Researcher: A tyrosine near the target's N-terminus sits ringed by side chains from a 63-residue minibinder's strand and both its helices. The target is a single-stranded DNA-binding protein from Verrucomicrobiota, possibly one domain of it.

Target: MASYNKVILMGNLTRDPELRYTPKGTPVAAFGMAVNRVLRTESGETRQETTFVDIEAWSQIAERIAKYVKKGSPILVEGRLRLDQWDDKKTGQKRSKLVVVCENFRFVGPAREAEPAEPVEPAEPAVTEPAEPNSLPPPDDDVPF

Starting binder: GEPPPFFVFVVVAGDLEDAREEFRAQREDYREYFKEYAKSDPRGREAFEAMEEAMDRVEEELS

Predicted complex (target, then binder):
Amino acid sequence: MASYNKVILMGNLTRDPELRYTPKGTPVAAFGMAVNRVLRTESGETRQETTFVDIEAWSQIAERIAKYVKKGSPILVEGRLRLDQWDDKKTGQKRSKLVVVCENFRFVGPAREAEPAEPVEPAEPAVTEPAEPNSLPPPDDDVPF
Amino acid sequence: GEPPPFFVFVVVAGDLEDAREEFRAQREDYREYFKEYAKSDPRGREAFEAMEEAMDRVEEELS
């Protein structure tokens, strides 16, 4: 019996991505997306509902997102759901957070025109070893211990 | 102007047959909605193509 876990979101970033690095040097980008839905009630009225989704990206995807994607950018994200759970050290209570782990993204329209302010680095040859980390890093609030 | 349509697709199932049924249902709804939008807006066509490529990948995974 096999399971399936897939999420595809199309929407806009709610803030600029926050890029950071794990102790082992793996890039991690965190950001939010706003996704609007148009609902029709039985009375025929149209309502708009906005849902906010927390998204996390890793490795090369994280660096590309941080470099090219800004607040308001319209993107499509492919990923999977992940429920993070931990004990709050100060209260002892269980905490959880639902996150979408981005496995692929693309622009779904020009964000007006990305600023070509990126300094060109002559590097880049794809000599980056495709060394994928086999483990999932914990959330950024890993307790220092 | 209206912003481009936004879409949420989520399939989480413990059984591939259930995942296939859910996928087909959501894809039919998506296509019906985006087809009307894409007729009147060039951004709608681009969004439709991007979503179709993502849905093709899901179909391959569920095949």

Modeller: That is target Y4. The binder's strand pairs with the target's from Y4 to M10, while its second helix lies across the target's sheet. All structures and binding effects here are a prediction model's best guesses, not measurements.

Researcher: Binder F9 pairs with and rests against target I8, and binder F34 touches target M10. What happens to affinity with F9L and F34M?

Modeller: Predicted affinity holds steady, so the parent, our best design so far, stays. Binder L9 keeps both interactions, while M34 has no stable partner. Neither ring seems essential.

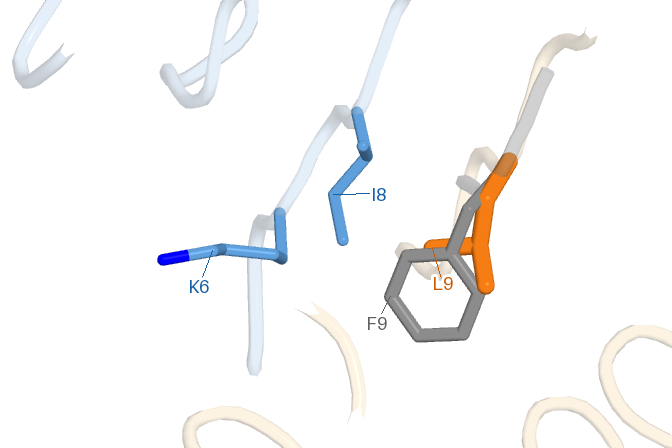
F9L beside target K6 and I8, with the old side chain gray, the new one orange and target residues blue. Throughout, dashed lines are the polar contacts of just the one model drawn; the text follows the consensus of the predictions, so the two can differ.

Researcher: Is V8A, V11I and E46R worth synthesizing for tighter binding? Binder V8 contacts target L9 and V35, V11 meets target Y4 and pairs with K6, and E46 grazes target V108 and G109.

Modeller: Probably not; predicted binding looks unchanged. Binder A8 loosens its contacts, I11 preserves the valine's, and R46 only skims the target's loop.

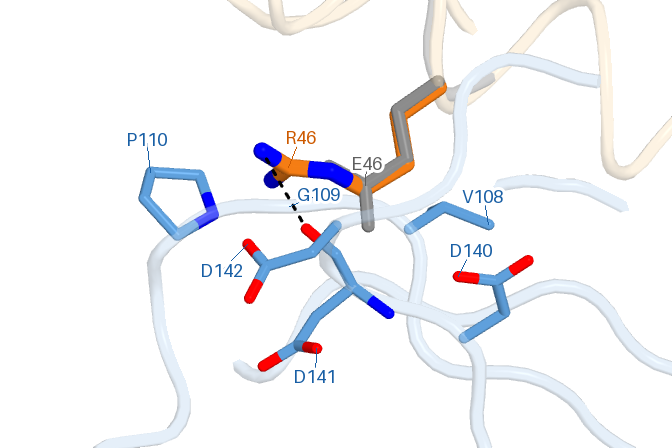
E46R near target V108 to P110 and D140 to D142, with the old binder overlaid on the new pose.

Researcher: Binder A47 sits against target M10, while E61 hydrogen-bonds to target Y4 and forms a salt bridge with K6. Is A47P with E61L a gain or a loss?

Modeller: A large predicted loss, with no reliable pose. Proline may disrupt the second helix, and leucine cannot make either polar bond.

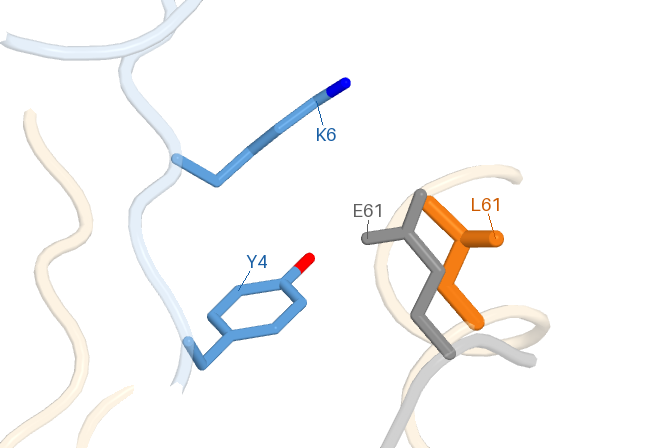
E61L beside target Y4 and K6.

Researcher: If I introduce A47L, R57Y and V58I, does binding go down? The alanine touches target M10, the arginine bridges to target E78, and the valine meets target Y4 and K6.

Modeller: Yes, predicted binding drops. The placement is uncertain, so crowding and a lost charge pair are only possible explanations.

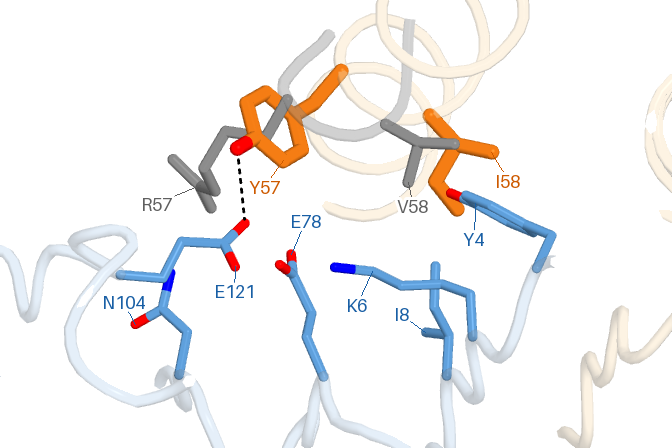
V58I and R57Y near target Y4, K6, I8 and E78.

Researcher: Binder P3 has no lasting contact, and F7 makes a backbone hydrogen bond with target M10. What do P3I and F7Y do to affinity?

Modeller: Computed affinity rises, and this mutant becomes the parent. Binder I3 still lacks a steady partner and Y7 keeps the same backbone bond, so the contacts do not explain the gain.

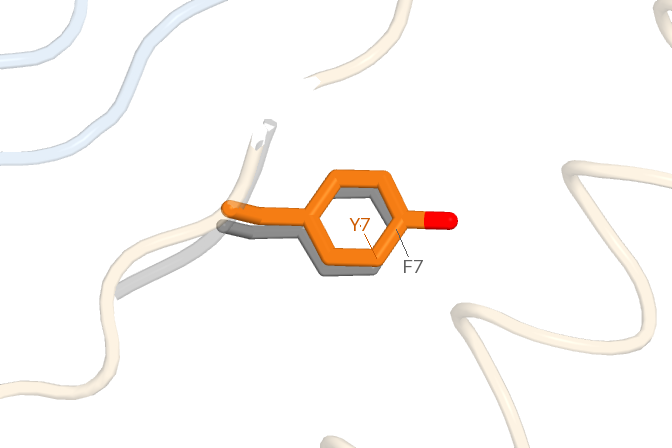
F7Y, with no target residue close enough to draw.

Researcher: Is F9Y, G14K and V58Y worth making? Binder F9 lies against target K6 and I8, G14 brushes the target's first three residues, and V58 contacts target Y4 and K6.

Modeller: No, it is predicted to bind far worse, without a dependable pose. Tyrosine may be too bulky at binder position 58, though any of the three could be responsible.

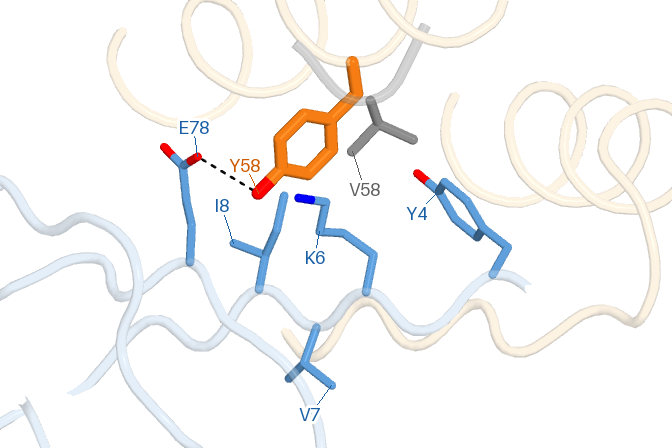
V58Y among target Y4, K6, V7, I8 and E78.

Researcher: Binder P5 grazes target M10, F6 rests on target G11, V35 and N36, and E46 skims target V108 to P110. Do P5M, F6S and E46Y bring a gain or a loss?

Modeller: A predicted gain, and all three carry forward. Binder S6 hydrogen-bonds to the backbone of target N36, Y46 settles against target V108, G109 and P110, and M5 makes only light contact. The new bond and a broad ring on that nonpolar loop may both help.

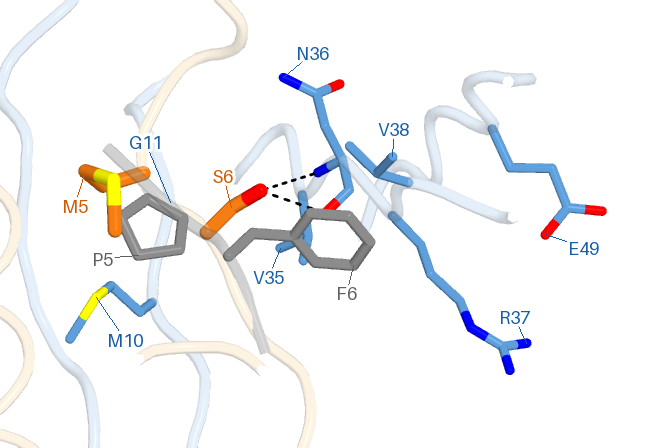
F6S and P5M near target M10, G11, V35 and N36.

Researcher: Does binding fall with S6D, R43E and V58E? Binder S6 contacts target V35 and N36, R43 touches target P110, and V58 meets target Y4 and K6.

Modeller: Yes, modelled binding drops despite new polar bonds from binder D6 to target N36 and from E58 to target Y4 and K6. Binder E43 nearly leaves target P110, and E61 loses its hydrogen bond to target Y4. The binder's E58 and E61 may compete for the same partners.

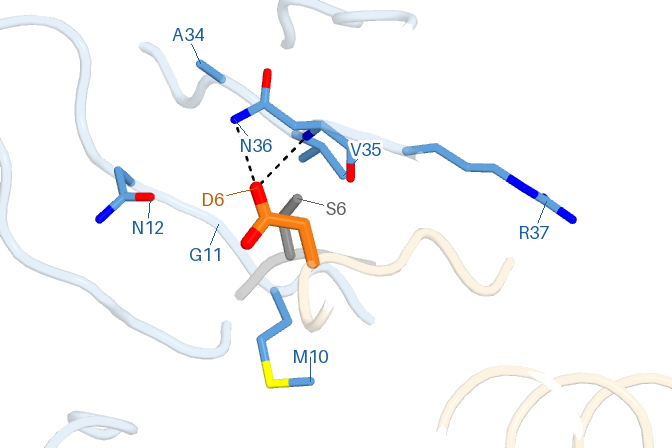
S6D beside target M10, V35 and N36.

Researcher: Binder Y7 pairs with target M10, and A19 nestles against target Y4. How does affinity respond to Y7H and A19P?

Modeller: It falls sharply in the prediction, and no trustworthy pose emerges. Proline lacks the backbone hydrogen a helix needs and may distort the first helix beside target Y4, though histidine could contribute.

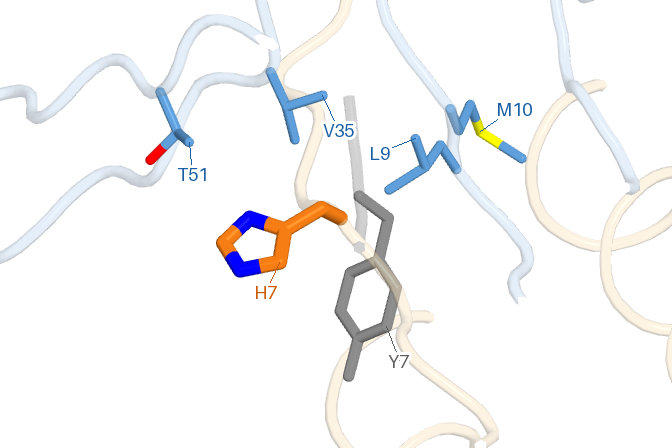
Y7H near target L9, M10, V35 and T51.

Researcher: Does Y46K, R57Y and E61Y merit synthesis? Binder Y46 covers target V108 to P110, R57 bridges to target E78, and E61 bonds to target Y4 and K6.

Modeller: No, expected binding is much weaker. Binder K46 only brushes the loop and both salt bridges vanish, although Y61 still touches target Y4. Aromatic contact seems a poor replacement for those charge pairs.

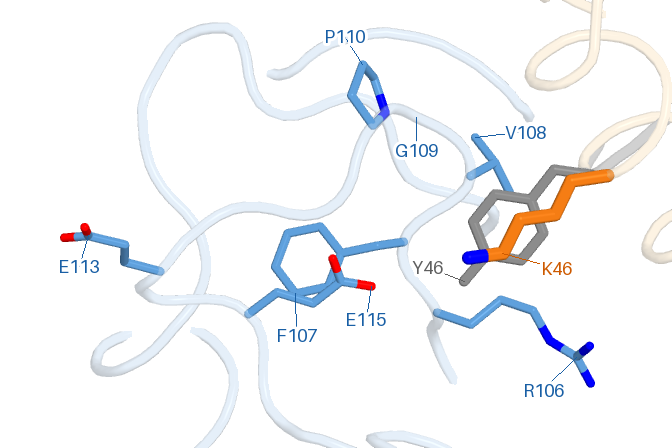
Y46K beside target F107, V108, G109 and P110.

Researcher: Binder V8 touches target L9 and V35, D15 grazes the target's N-terminus, and E61 holds target Y4 and K6. Is V8Y with D15I and E61L a gain or a loss?

Modeller: Seemingly a heavy loss in computed binding, with the pose unresolved. Leucine again removes the charge facing target K6, a plausible cause that is not isolated here.

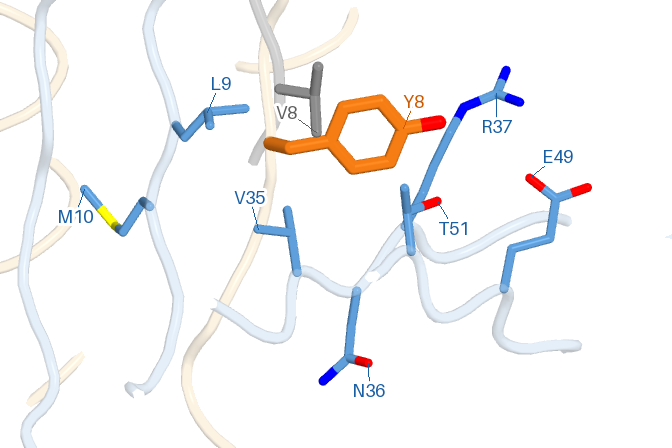
V8Y near target L9, M10, V35 and N36.

Researcher: With P42G, E53I and V58F, does binding go down? Binder P42 has no steady partner, E53 bridges to target R106, and V58 sits on target Y4 and K6.

Modeller: Yes, predicted binding drops steeply. Binder G42 stays unengaged, I53 touches target R106 without balancing its charge, and F58 leaves target Y4 while reaching V7, I8 and E78. The lost bridge and the extra bulk probably outweigh the added contacts.

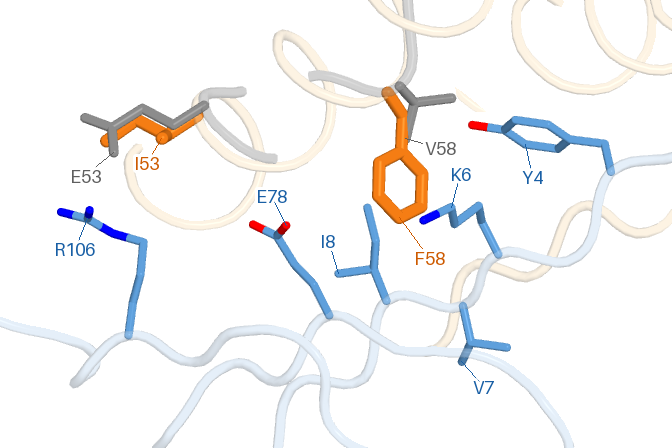
V58F and E53I among target Y4, K6, I8, E78 and R106.

Researcher: What happens to affinity with A47E, A50G and L62A? The old residues touch target M10, R106 and Y4, respectively.

Modeller: Modelled affinity falls a long way, and the binder cannot be placed reliably. A charge beside methionine, a helix-loosening glycine and reduced cover for target Y4 could each hurt.

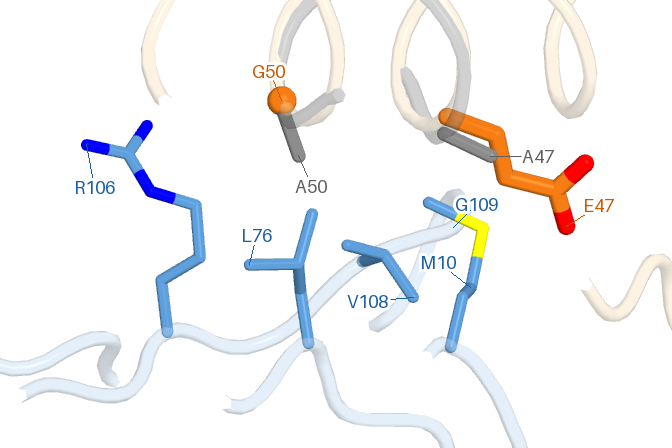
A47E and A50G near target M10, L76 and R106.

Researcher: Binder F9 contacts target K6 and I8, and binder M55 also meets that I8. Is F9M with M55F worth synthesizing?

Modeller: Yes, likely: predicted binding improves, making this the parent. Both positions keep their partners, while binder L16 gains contact with target Y4 and E36 bridges to target R40. Moving the ring from strand to helix may improve the fit around target I8.

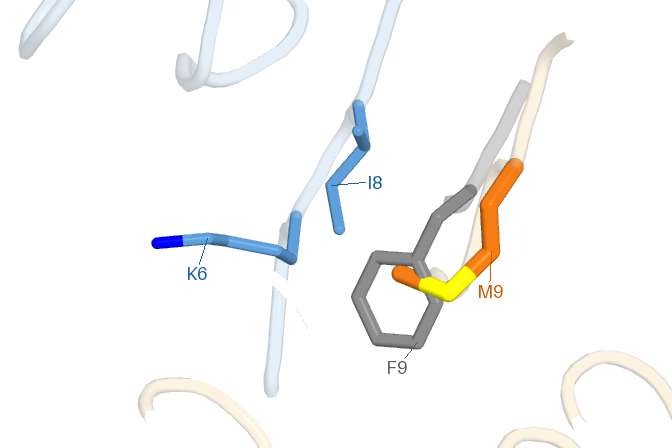
F9M beside target K6 and I8.

Researcher: Is M5F, V11Q and Y33F a gain or a loss? Binder M5 grazes target M10, V11 meets target Y4 and K6, and Y33 leans on target V38.

Modeller: A large computed loss. Binder F5 now rests on target M10 and Q11 keeps the valine's contacts, but F33 lets go of target V38. That release may matter, as may replacing a strand-favoring valine with polar glutamine.

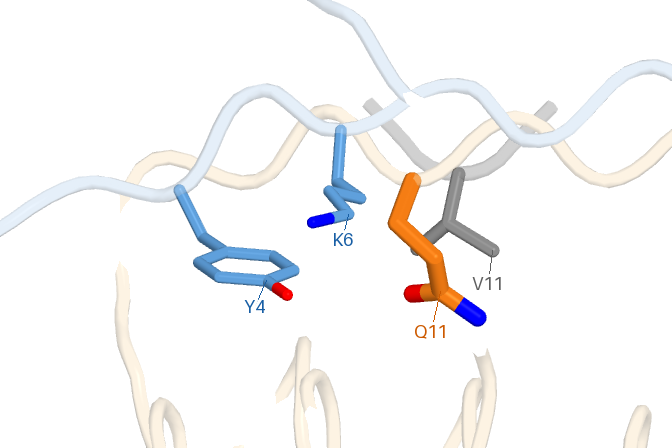
V11Q beside target Y4 and K6.

Researcher: Binder D15 touches target M1, and R57 lies against target E78 in a salt bridge. Do D15Q and R57V lower binding?

Modeller: Yes, greatly, by prediction. Both new side chains make only glancing contact, and binder S6, M9 and V12 lose some packing. Short, neutral valine cannot replace the bridge, which may help seat the whole binder.

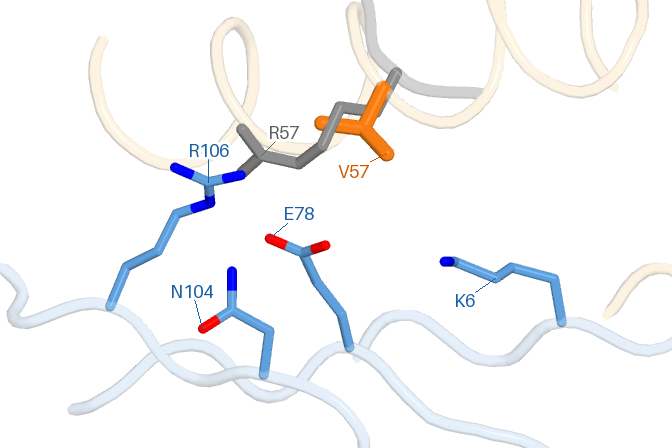
R57V near target K6, E78, N104 and R106.

Researcher: What becomes of affinity with Y46H and E61D? Binder Y46 spans target V108 to P110, and E61 bonds to target Y4 and K6.

Modeller: Predicted affinity falls. Binder H46 retains only target V108, and D61 keeps the hydrogen bond to target Y4 but loses the bridge to K6. Reach appears to matter as well as charge.

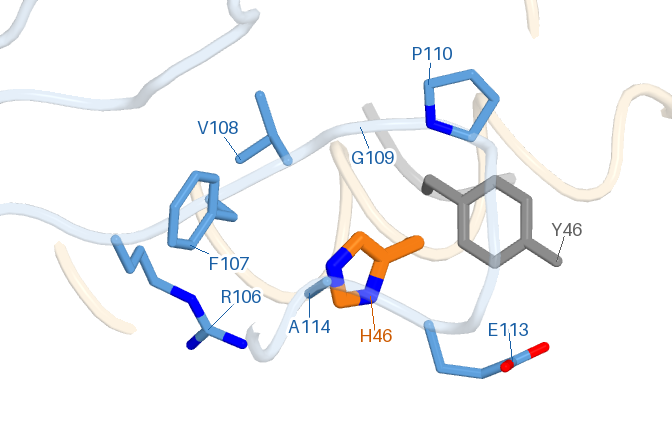
Y46H beside target V108, G109 and P110.

Researcher: Binder E2 has no stable contact, V8 touches target L9, and V11 meets target Y4 and K6. Is E2S, V8A and V11I worth making?

Modeller: Yes, it is expected to bind more tightly and becomes the parent. Binder S2 brushes target N12 and N36, A8 makes only light contact, I11 keeps its partners, and I3 gains target Q48. V8A and V11I bring no gain alongside E46R, so E2S or the changed background may make the difference.

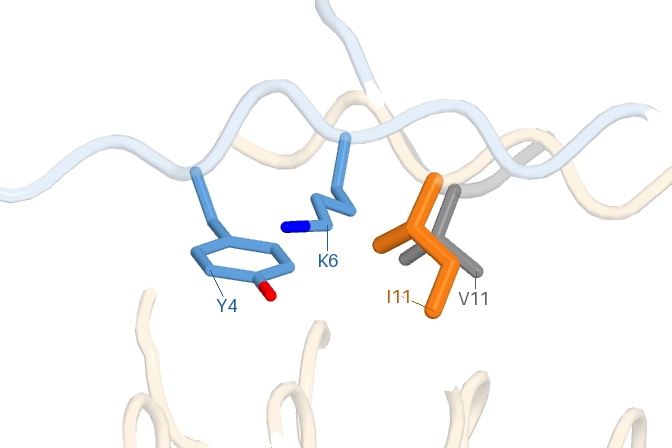
V11I beside target Y4 and K6.

Researcher: Which design is best overall?

Modeller: That last mutant, predicted to bind far better than the start, with a confidently modelled interface. It carries E2S, P3I, P5M, F6S, F7Y, V8A, F9M, V11I, E46Y and M55F.

Final binder: GSIPMSYAMVIVAGDLEDAREEFRAQREDYREYFKEYAKSDPRGRYAFEAMEEAFDRVEEELS

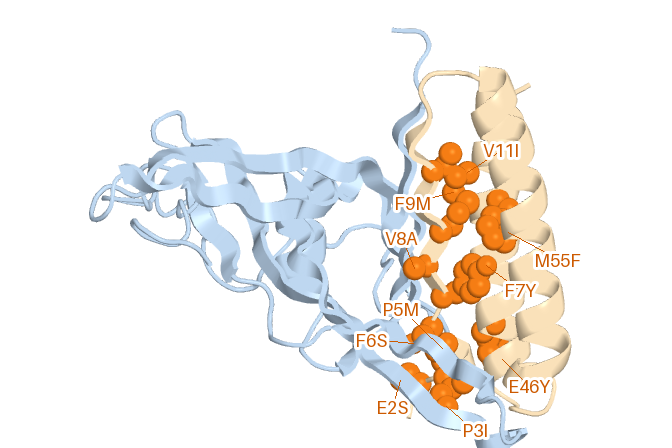
The final complex, with the target pale blue, the binder pale orange and side chains that differ from the start as orange spheres.

Researcher: What does this target want from a binder?

Modeller: The predictions favor a strand whose positions 7, 9, 11 and 13 pair with the backbone of target M10, I8, K6 and Y4. Nonpolar side chains surround that pairing: binder I11, L16, A19, V58 and L62 around target Y4, and binder M9, M51, A54 and F55 around target I8. Binder E53, R57 and E61 supply long, charged partners for target R106, E78 and K6. At the edges, the favored designs have a small polar residue at binder position 6, beside target N36, and tyrosine at 46, over target V108 to P110.

They disfavor helix prolines, removing or shortening those charged partners, and replacing binder A47 or V58 with anything larger or charged. Every mutant combines substitutions, so each single-position preference remains an inference.